An aspartate on one helix of the target sits at the centre of this binding site, with an isoleucine beside it and arginines in the loops on either side. The target is an excisionase-family protein from Pseudonocardiaceae that contains a DNA-binding domain, and the binder is an antibody Fv. All structures and binding effects described here are computed, and none is measured.

Target sequence: MTAPSHRTTAPQQDPPSRLYTPAEAADILTVRESWLRRQAGQRRIPCTFLGKHLRFSDADIQQIIAAGSRPTSGRRRTRRR

Starting antibody: VH: QVQLLESGAVLARPGTSVKISCKASGFTFDKGVIHWVKQRPGQGLEWIGGNSPGINRAMYDPKFQGRVTITADTSTSTVFMELSSLRSEDTAVYYCARLEHRSFAYWGQGTLVTVSS VL: DIQMTQSPSSLSASVGDRVTITCKASQDIDDLLSWYQQKPEKAPKSLIYYADKLADGVPSRFSGSGSGTDYTLTISSLQPEDFATYYCLQSFQLPLTFGGGTKVEIK

This is the structural model for those sequences.
Amino acid sequence: MTAPSHRTTAPQQDPPSRLYTPAEAADILTVRESWLRRQAGQRRIPCTFLGKHLRFSDADIQQIIAAGSRPTSGRRRTRRR
Amino acid sequence: QVQLLESGAVLARPGTSVKISCKASGFTFDKGVIHWVKQRPGQGLEWIGGNSPGINRAMYDPKFQGRVTITADTSTSTVFMELSSLRSEDTAVYYCARLEHRSFAYWGQGTLVTVSS
Amino acid sequence: DIQMTQSPSSLSASVGDRVTITCKASQDIDDLLSWYQQKPEKAPKSLIYYADKLADGVPSRFSGSGSGTDYTLTISSLQPEDFATYYCLQSFQLPLTFGGGTKVEIK
């Protein structure tokens, strides 16, 4: 897998902190919700499922932030968010 | 329901610091994203930065980076903004606002900070 | 930084008039555009989010439209309580940036 694990195989009943909806995570991450959903569906970012519902844990969001922390100097931006 | 209550007006001298607060209620604080917006007298709105308390992350407009610190205290559901090395152009009303659906859905009442010699 | 050019900076109108206010972004902002109303000495109030979605409790005479770089706020029949200053905001990328504002005054 070229990206962090983005789905758990079992629902978490009592996560250690918080689970965020895609809308909530998009506000935290400063991205469009549809982009976030697409990245999760393509397994390019970590995510957590509560049953069938897509969610993001604190750890998922931290990993998304860390993966996006790249030098921007001299780099032409690409749309991969 | 959702309420953002800011701290009272502040009179400060140039070169000092001010720390103002935004107490939140009516939503799960750790899921919120709280931002600060500046408005000088008779002027428009200017974004300063924000804080996502649940992941302990702050973000800033580069124009304020180095002079502003935005923190959160989960135990009191409060976000703080500290502005240092105050100048006359820092005289403004400072609003906190909650980001929801990529917009500022809820606003505090504003805190007037006056910087005078 | 994304520049938001809001026009006009002010306008005079009568109760019952249709009012349009525009914001132009210096680049495509993918409908991540919101509108706010502010009355003197009051906090701003959310009107429109996602370019065209009406915020809770906002009268249906307010509407938003546009896409890409060009966005419009329309008040279909101006009421006495609508005399205020209006701002757009792009939330596509940091730093978040507001338009310069449009003051709507009584004629």

Numbering runs sequentially along each chain, and residues without a chain label belong to the target.

At the start, heavy-chain V33, L99, H101 and R102 surround that aspartate, D27. Heavy-chain CDR-H1 meets R18, Y20 and E24, while CDR-H2 lies against I28, I61 and I65. The light chain reaches T30 and R32. Each design modifies the working design, the best so far, and is compared with it.

The first design combines heavy-chain G54D with light-chain D30G, and predicted affinity falls sharply. Originally, the backbones at these positions hydrogen-bond to R18 and R32, respectively. The variant has no reliable pose, so its contacts cannot be read, and both substitutions are dropped.

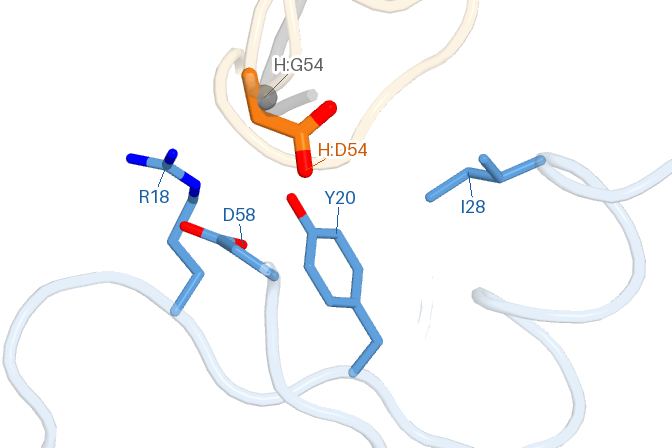
Heavy-chain G54D laid onto the earlier pose near R18, Y20, I28 and D58, with the old side chain gray, the new one orange and target residues blue, as in all close-ups. In every panel, a dashed line is a polar contact in that particular model; a bond that most other predictions lack is treated as absent in the text.

With heavy-chain G54D alone, predicted binding is reduced, and the pose is again uncertain. An aspartate might seem a good partner for R18, but the glycine bonds through its backbone, and this turn may have no room for a side chain. The milder loss suggests that light-chain D30G added a cost of its own.

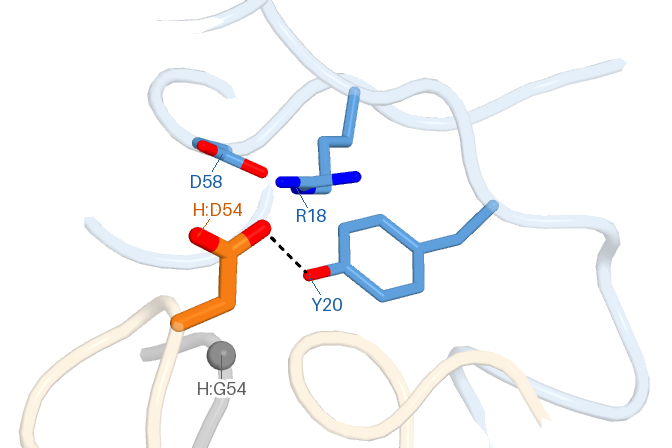
Heavy-chain G54D with the target's R18, Y20 and D58.

Pairing heavy-chain S52A and R102Y makes the modelled interface deteriorate severely. The serine rested against I28, while the arginine touched T30 and held D27 through hydrogen bonds and a salt bridge. Tyrosine cannot supply that charge, a plausible cause, but no dependable pose emerges and the alanine may contribute.

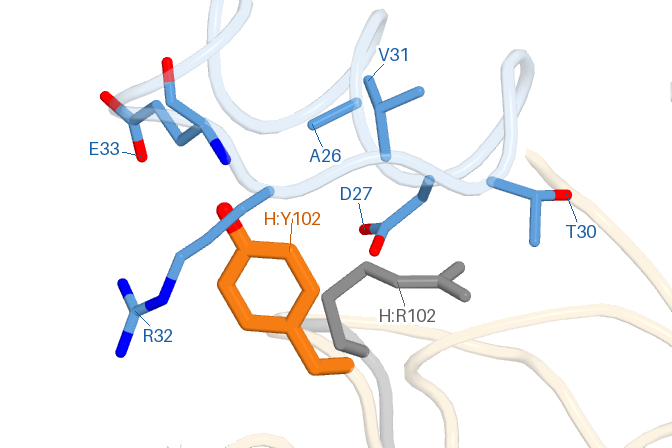
Heavy-chain R102Y laid onto the earlier pose, beside A26, D27 and T30 through E33.

Heavy-chain S52N together with heavy-chain L99A brings a large fall in predicted affinity. The original residues lay against I28 and D27, respectively, and the variant cannot be placed with confidence. Asparagine may crowd the first contact, or alanine may leave a gap at the second.

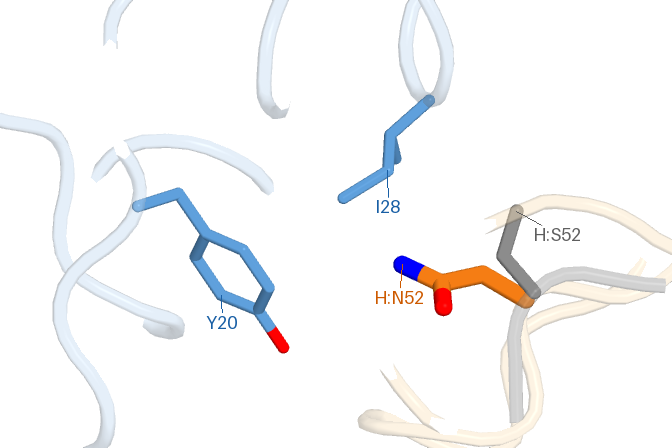
Heavy-chain S52N with the target's Y20 and I28.

Next come heavy-chain V33D and I55L, and predicted binding is reduced. The new aspartate keeps the valine's contact with I28 but loses D27, as might be expected of like charges. The leucine still meets I28 and I61 and also touches D58 and Q62, but the backbone hydrogen bond to Q62 disappears. Either change could be responsible.

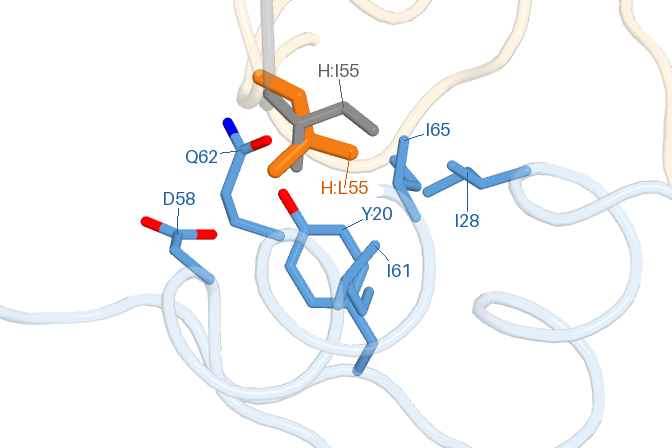
Heavy-chain I55L among Y20, I28, D58, I61, Q62 and I65.

With heavy-chain H101R and light-chain F92Y, predicted affinity rises. The arginine keeps the histidine's backbone hydrogen bond to D27 and brings positive charge near an acidic patch, though it forms no salt bridge. Where phenylalanine only grazed T30, tyrosine lies against R76 and hydrogen-bonds to the backbone of R76 and R77 in the target's tail. The pose also moves, so the credit cannot be divided. Both substitutions enter the working design, in which light-chain D30 now forms a salt bridge with R32.

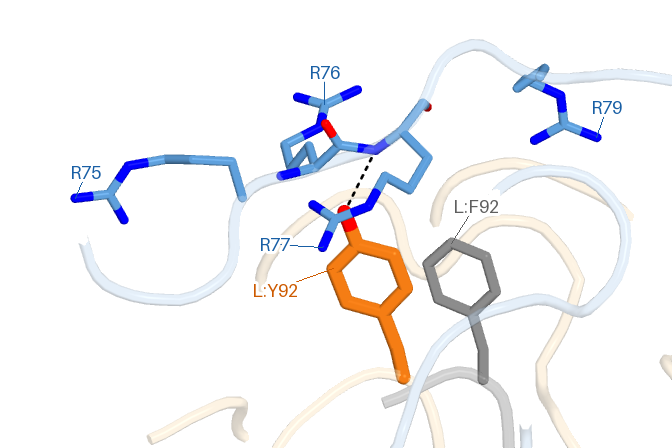
Light-chain F92Y with the target's R75, R76, R77 and R79.

Light-chain D30I and Y92M follow, and the modelled interface deteriorates greatly. Isoleucine scarcely reaches R32, giving up the aspartate's salt bridge and backbone hydrogen bond. Methionine loses the tyrosine's hold on the tail and only brushes T30 in a shifted pose. Both remove polar groups facing a basic region, which probably explains the loss.

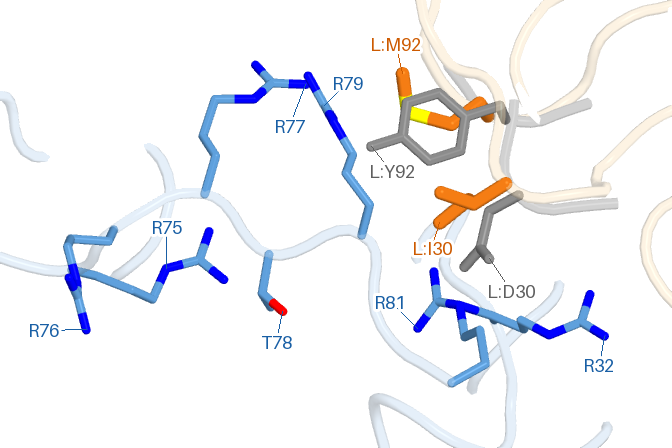
Light-chain D30I and Y92M with R32, R75 through R79, and R81.

Predicted affinity drops steeply with heavy-chain V33G and N56F, and no trustworthy pose remains. The valine covered D27 and I28, whereas the asparagine had no lasting target contact. Removing a central side chain is the simpler explanation, although the bulky phenylalanine could also disturb CDR-H2.

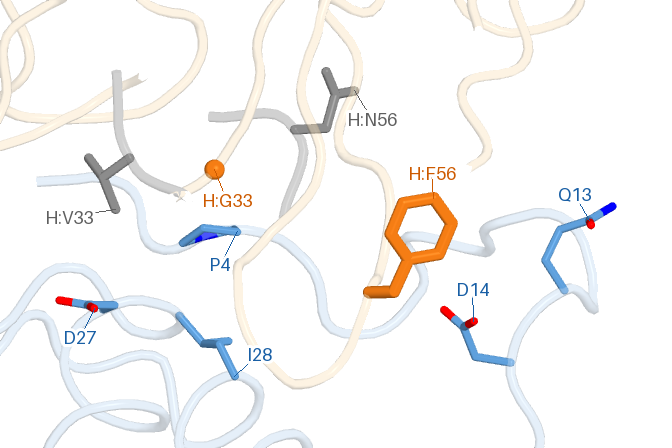
Heavy-chain V33G and N56F with the target's P4, Q13, D14, D27 and I28.

Heavy-chain L99I leaves predicted binding essentially unchanged. Isoleucine sits against D27 as leucine did, suggesting that either branching pattern fits. The pose shifts and heavy-chain G54 loses its hydrogen bond to R18 without an evident net cost. The working design keeps leucine.

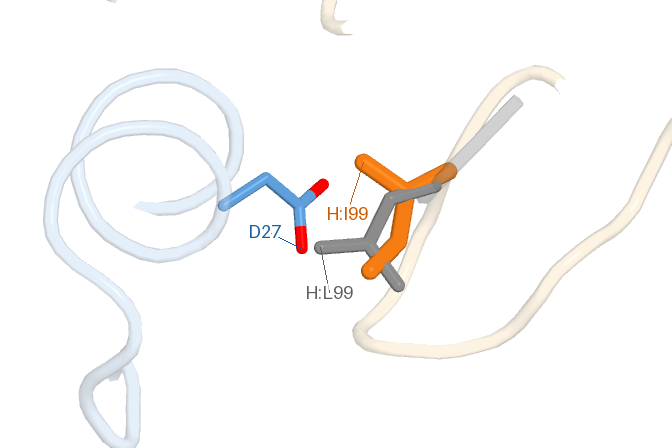
Heavy-chain L99I beside the target's D27.

With heavy-chain D30S, predicted affinity holds about level. Serine retains the backbone hydrogen bond to Y20 but gives up the aspartate's packing and salt bridge with R18, and the pose adjusts. A salt bridge at an exposed edge can be worth little because water competes for both charges, which may apply here. The aspartate stays.

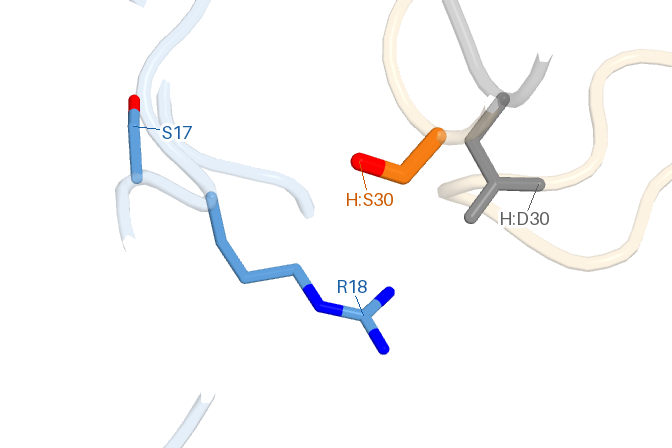
Heavy-chain D30S with the target's S17 and R18.

Combining light-chain D30Y and Y92W greatly reduces predicted binding. The aspartate paired with R32 and the tyrosine bonded to the tail, but their larger replacements yield no credible pose. Lost charge and added bulk are both possible causes. Every design so far that replaces this aspartate fares poorly, though each also carries another substitution.

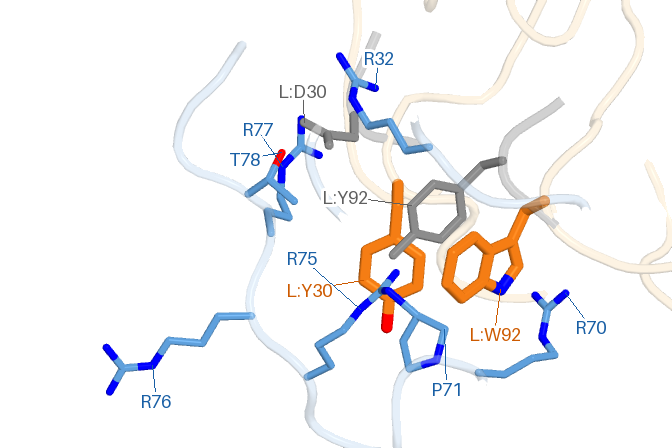
Light-chain D30Y and Y92W with R32, R70, P71 and R75 through T78.

The modelled interface deteriorates with heavy-chain N56D and L99Y. The new aspartate, like the asparagine, makes no stable contact, and tyrosine still meets D27. However, the pose moves, and heavy-chain V33 loses D27. Heavy-chain R102 loses its salt bridge to D27 and its hydrogen bond to that residue's backbone, bonding to the backbone of V31 instead. The ring may be displacing its neighbours, though an effect of the added charge cannot be excluded.

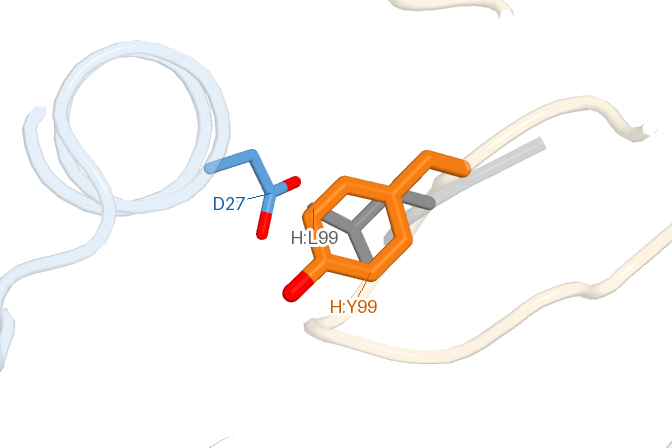
Heavy-chain L99Y beside the target's D27.

Heavy-chain K31H improves predicted binding. Lysine formed a salt bridge with E24 and a hydrogen bond to the backbone of L19. Histidine gives up both, hydrogen-bonds to E24 and continues to pack against Y20 and E24 in a shifted pose. Its compact ring may fit beside Y20 better than a flexible lysine and cost less to pull out of water. This substitution joins the working design.

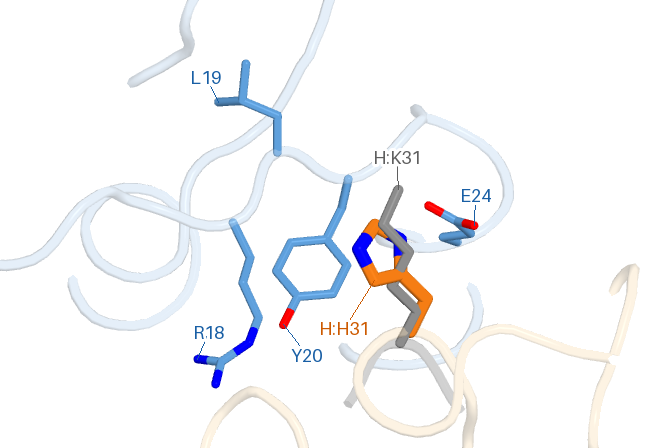
Heavy-chain K31H with the target's R18, L19, Y20 and E24.

Heavy-chain V33I causes a steep fall in predicted affinity. Valine nestled against D27 and I28, yet with just one more carbon the antibody has no well-defined pose. Together with the designs carrying glycine and aspartate here, this suggests a tight, nonpolar space suited to valine.

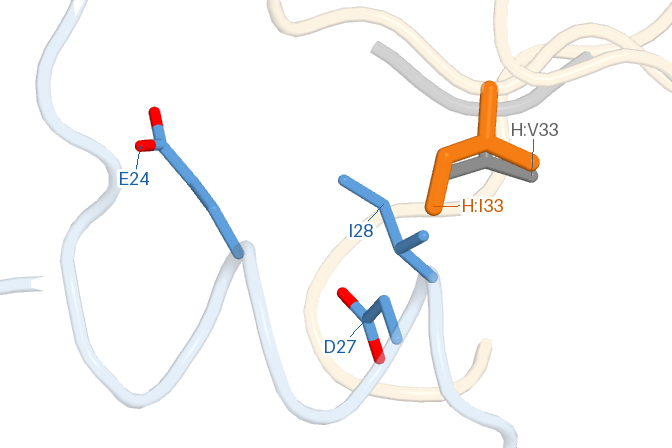
Heavy-chain V33I with the target's E24, D27 and I28.

For heavy-chain G54L with light-chain Y92G, predicted binding is much reduced and the pose is unresolved. The glycine's backbone bonded to R18, and leucine, like aspartate earlier, may crowd that turn. In the current working design the tyrosine has already left the tail and only skims T30, so its tail contacts look fragile. Replacing it with glycine could still loosen CDR-L3.

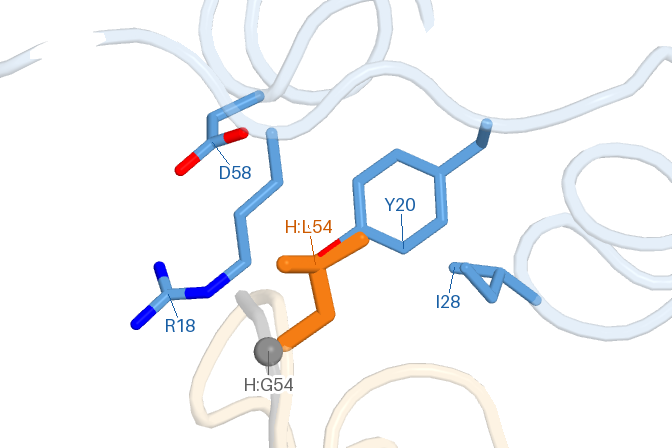
Heavy-chain G54L laid onto the earlier pose near R18, Y20, I28 and D58.

With heavy-chain R57Y and L99M, the modelled interface improves. Tyrosine keeps the contact with I65 while giving up a hydrogen bond that the arginine had by now formed to the backbone of I28. Methionine takes over the leucine's contact with D27. An aromatic ring may suit the nonpolar I65, and a flexible methionine may settle better beside D27, but neither is tested alone. Both are carried forward.

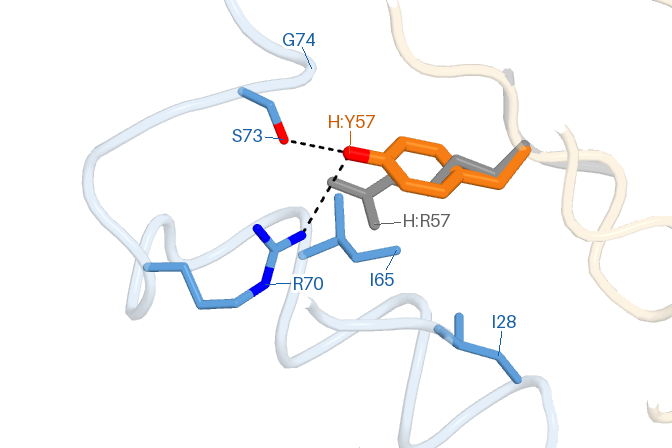
Heavy-chain R57Y with I28, I65, R70, S73 and G74, the old binder laid onto the new pose.

Light-chain L96F produces no appreciable change in predicted affinity. Phenylalanine packs against T30, which leucine hardly reached, and heavy-chain M59 gains a contact there too. Meanwhile, light-chain L94 loses T30, and heavy-chain R102 trades its hydrogen bond to the backbone of D27 for one to the backbone of V31. Gains and losses seem to cancel, and leucine is retained.

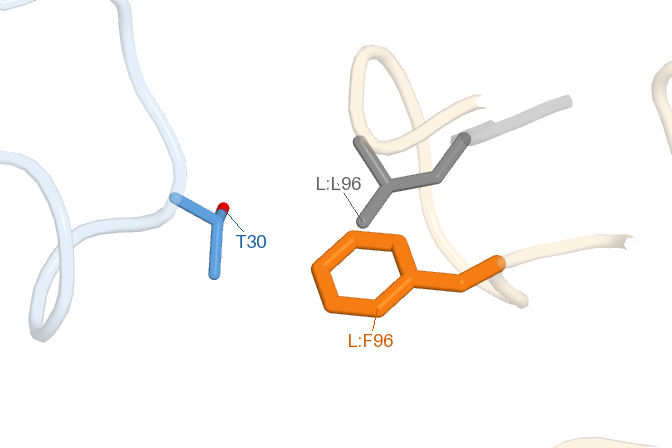
Light-chain L96F beside the target's T30.

The best design overall carries heavy-chain K31H, R57Y, L99M and H101R with light-chain F92Y. Its predicted binding is greatly improved over the start, and its interface is modelled with confidence.

Final antibody: VH: QVQLLESGAVLARPGTSVKISCKASGFTFDHGVIHWVKQRPGQGLEWIGGNSPGINYAMYDPKFQGRVTITADTSTSTVFMELSSLRSEDTAVYYCARMERRSFAYWGQGTLVTVSS VL: DIQMTQSPSSLSASVGDRVTITCKASQDIDDLLSWYQQKPEKAPKSLIYYADKLADGVPSRFSGSGSGTDYTLTISSLQPEDFATYYCLQSYQLPLTFGGGTKVEIK

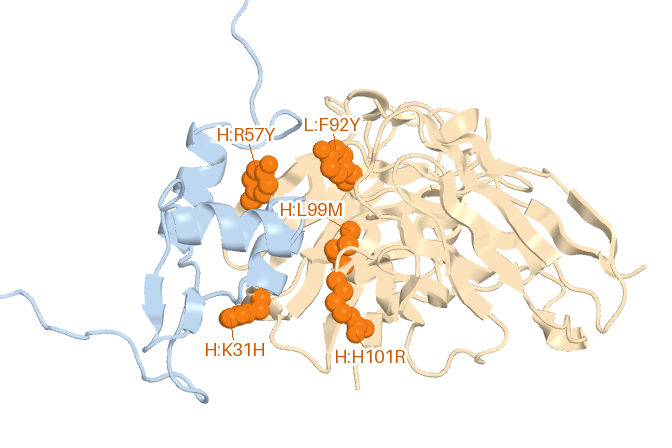
The final complex, with the target pale blue, the binder pale orange and side chains that differ from the start as orange spheres.

For this target, the predictions favor a close fit around D27 and I28. That means valine at heavy-chain 33, an arginine at heavy-chain 102 to pair with D27, and a medium-sized aliphatic residue or methionine at heavy-chain 99. The best design also has arginine at heavy-chain 101, bonding to D27 through its backbone. In CDR-H2, it keeps serine at 52, glycine at 54 and isoleucine at 55, with tyrosine at 57 against I65.

Around this core, the predictions favor histidine at heavy-chain 31 facing Y20 and E24, and aspartate at light-chain 30 facing R32. Tyrosine at light-chain 92 accompanies a predicted gain, but its contacts with the tail do not last. Heavy-chain 30 and light-chain 96 tolerate the alternatives tried.

The clearest things to avoid are extra bulk at heavy-chain 33 and an aspartate at heavy-chain 54. Paired substitutions also argue, less directly, against any other side chain at heavy-chain 54, a very small or aromatic residue at heavy-chain 99, and removing the charges that face D27 and R32.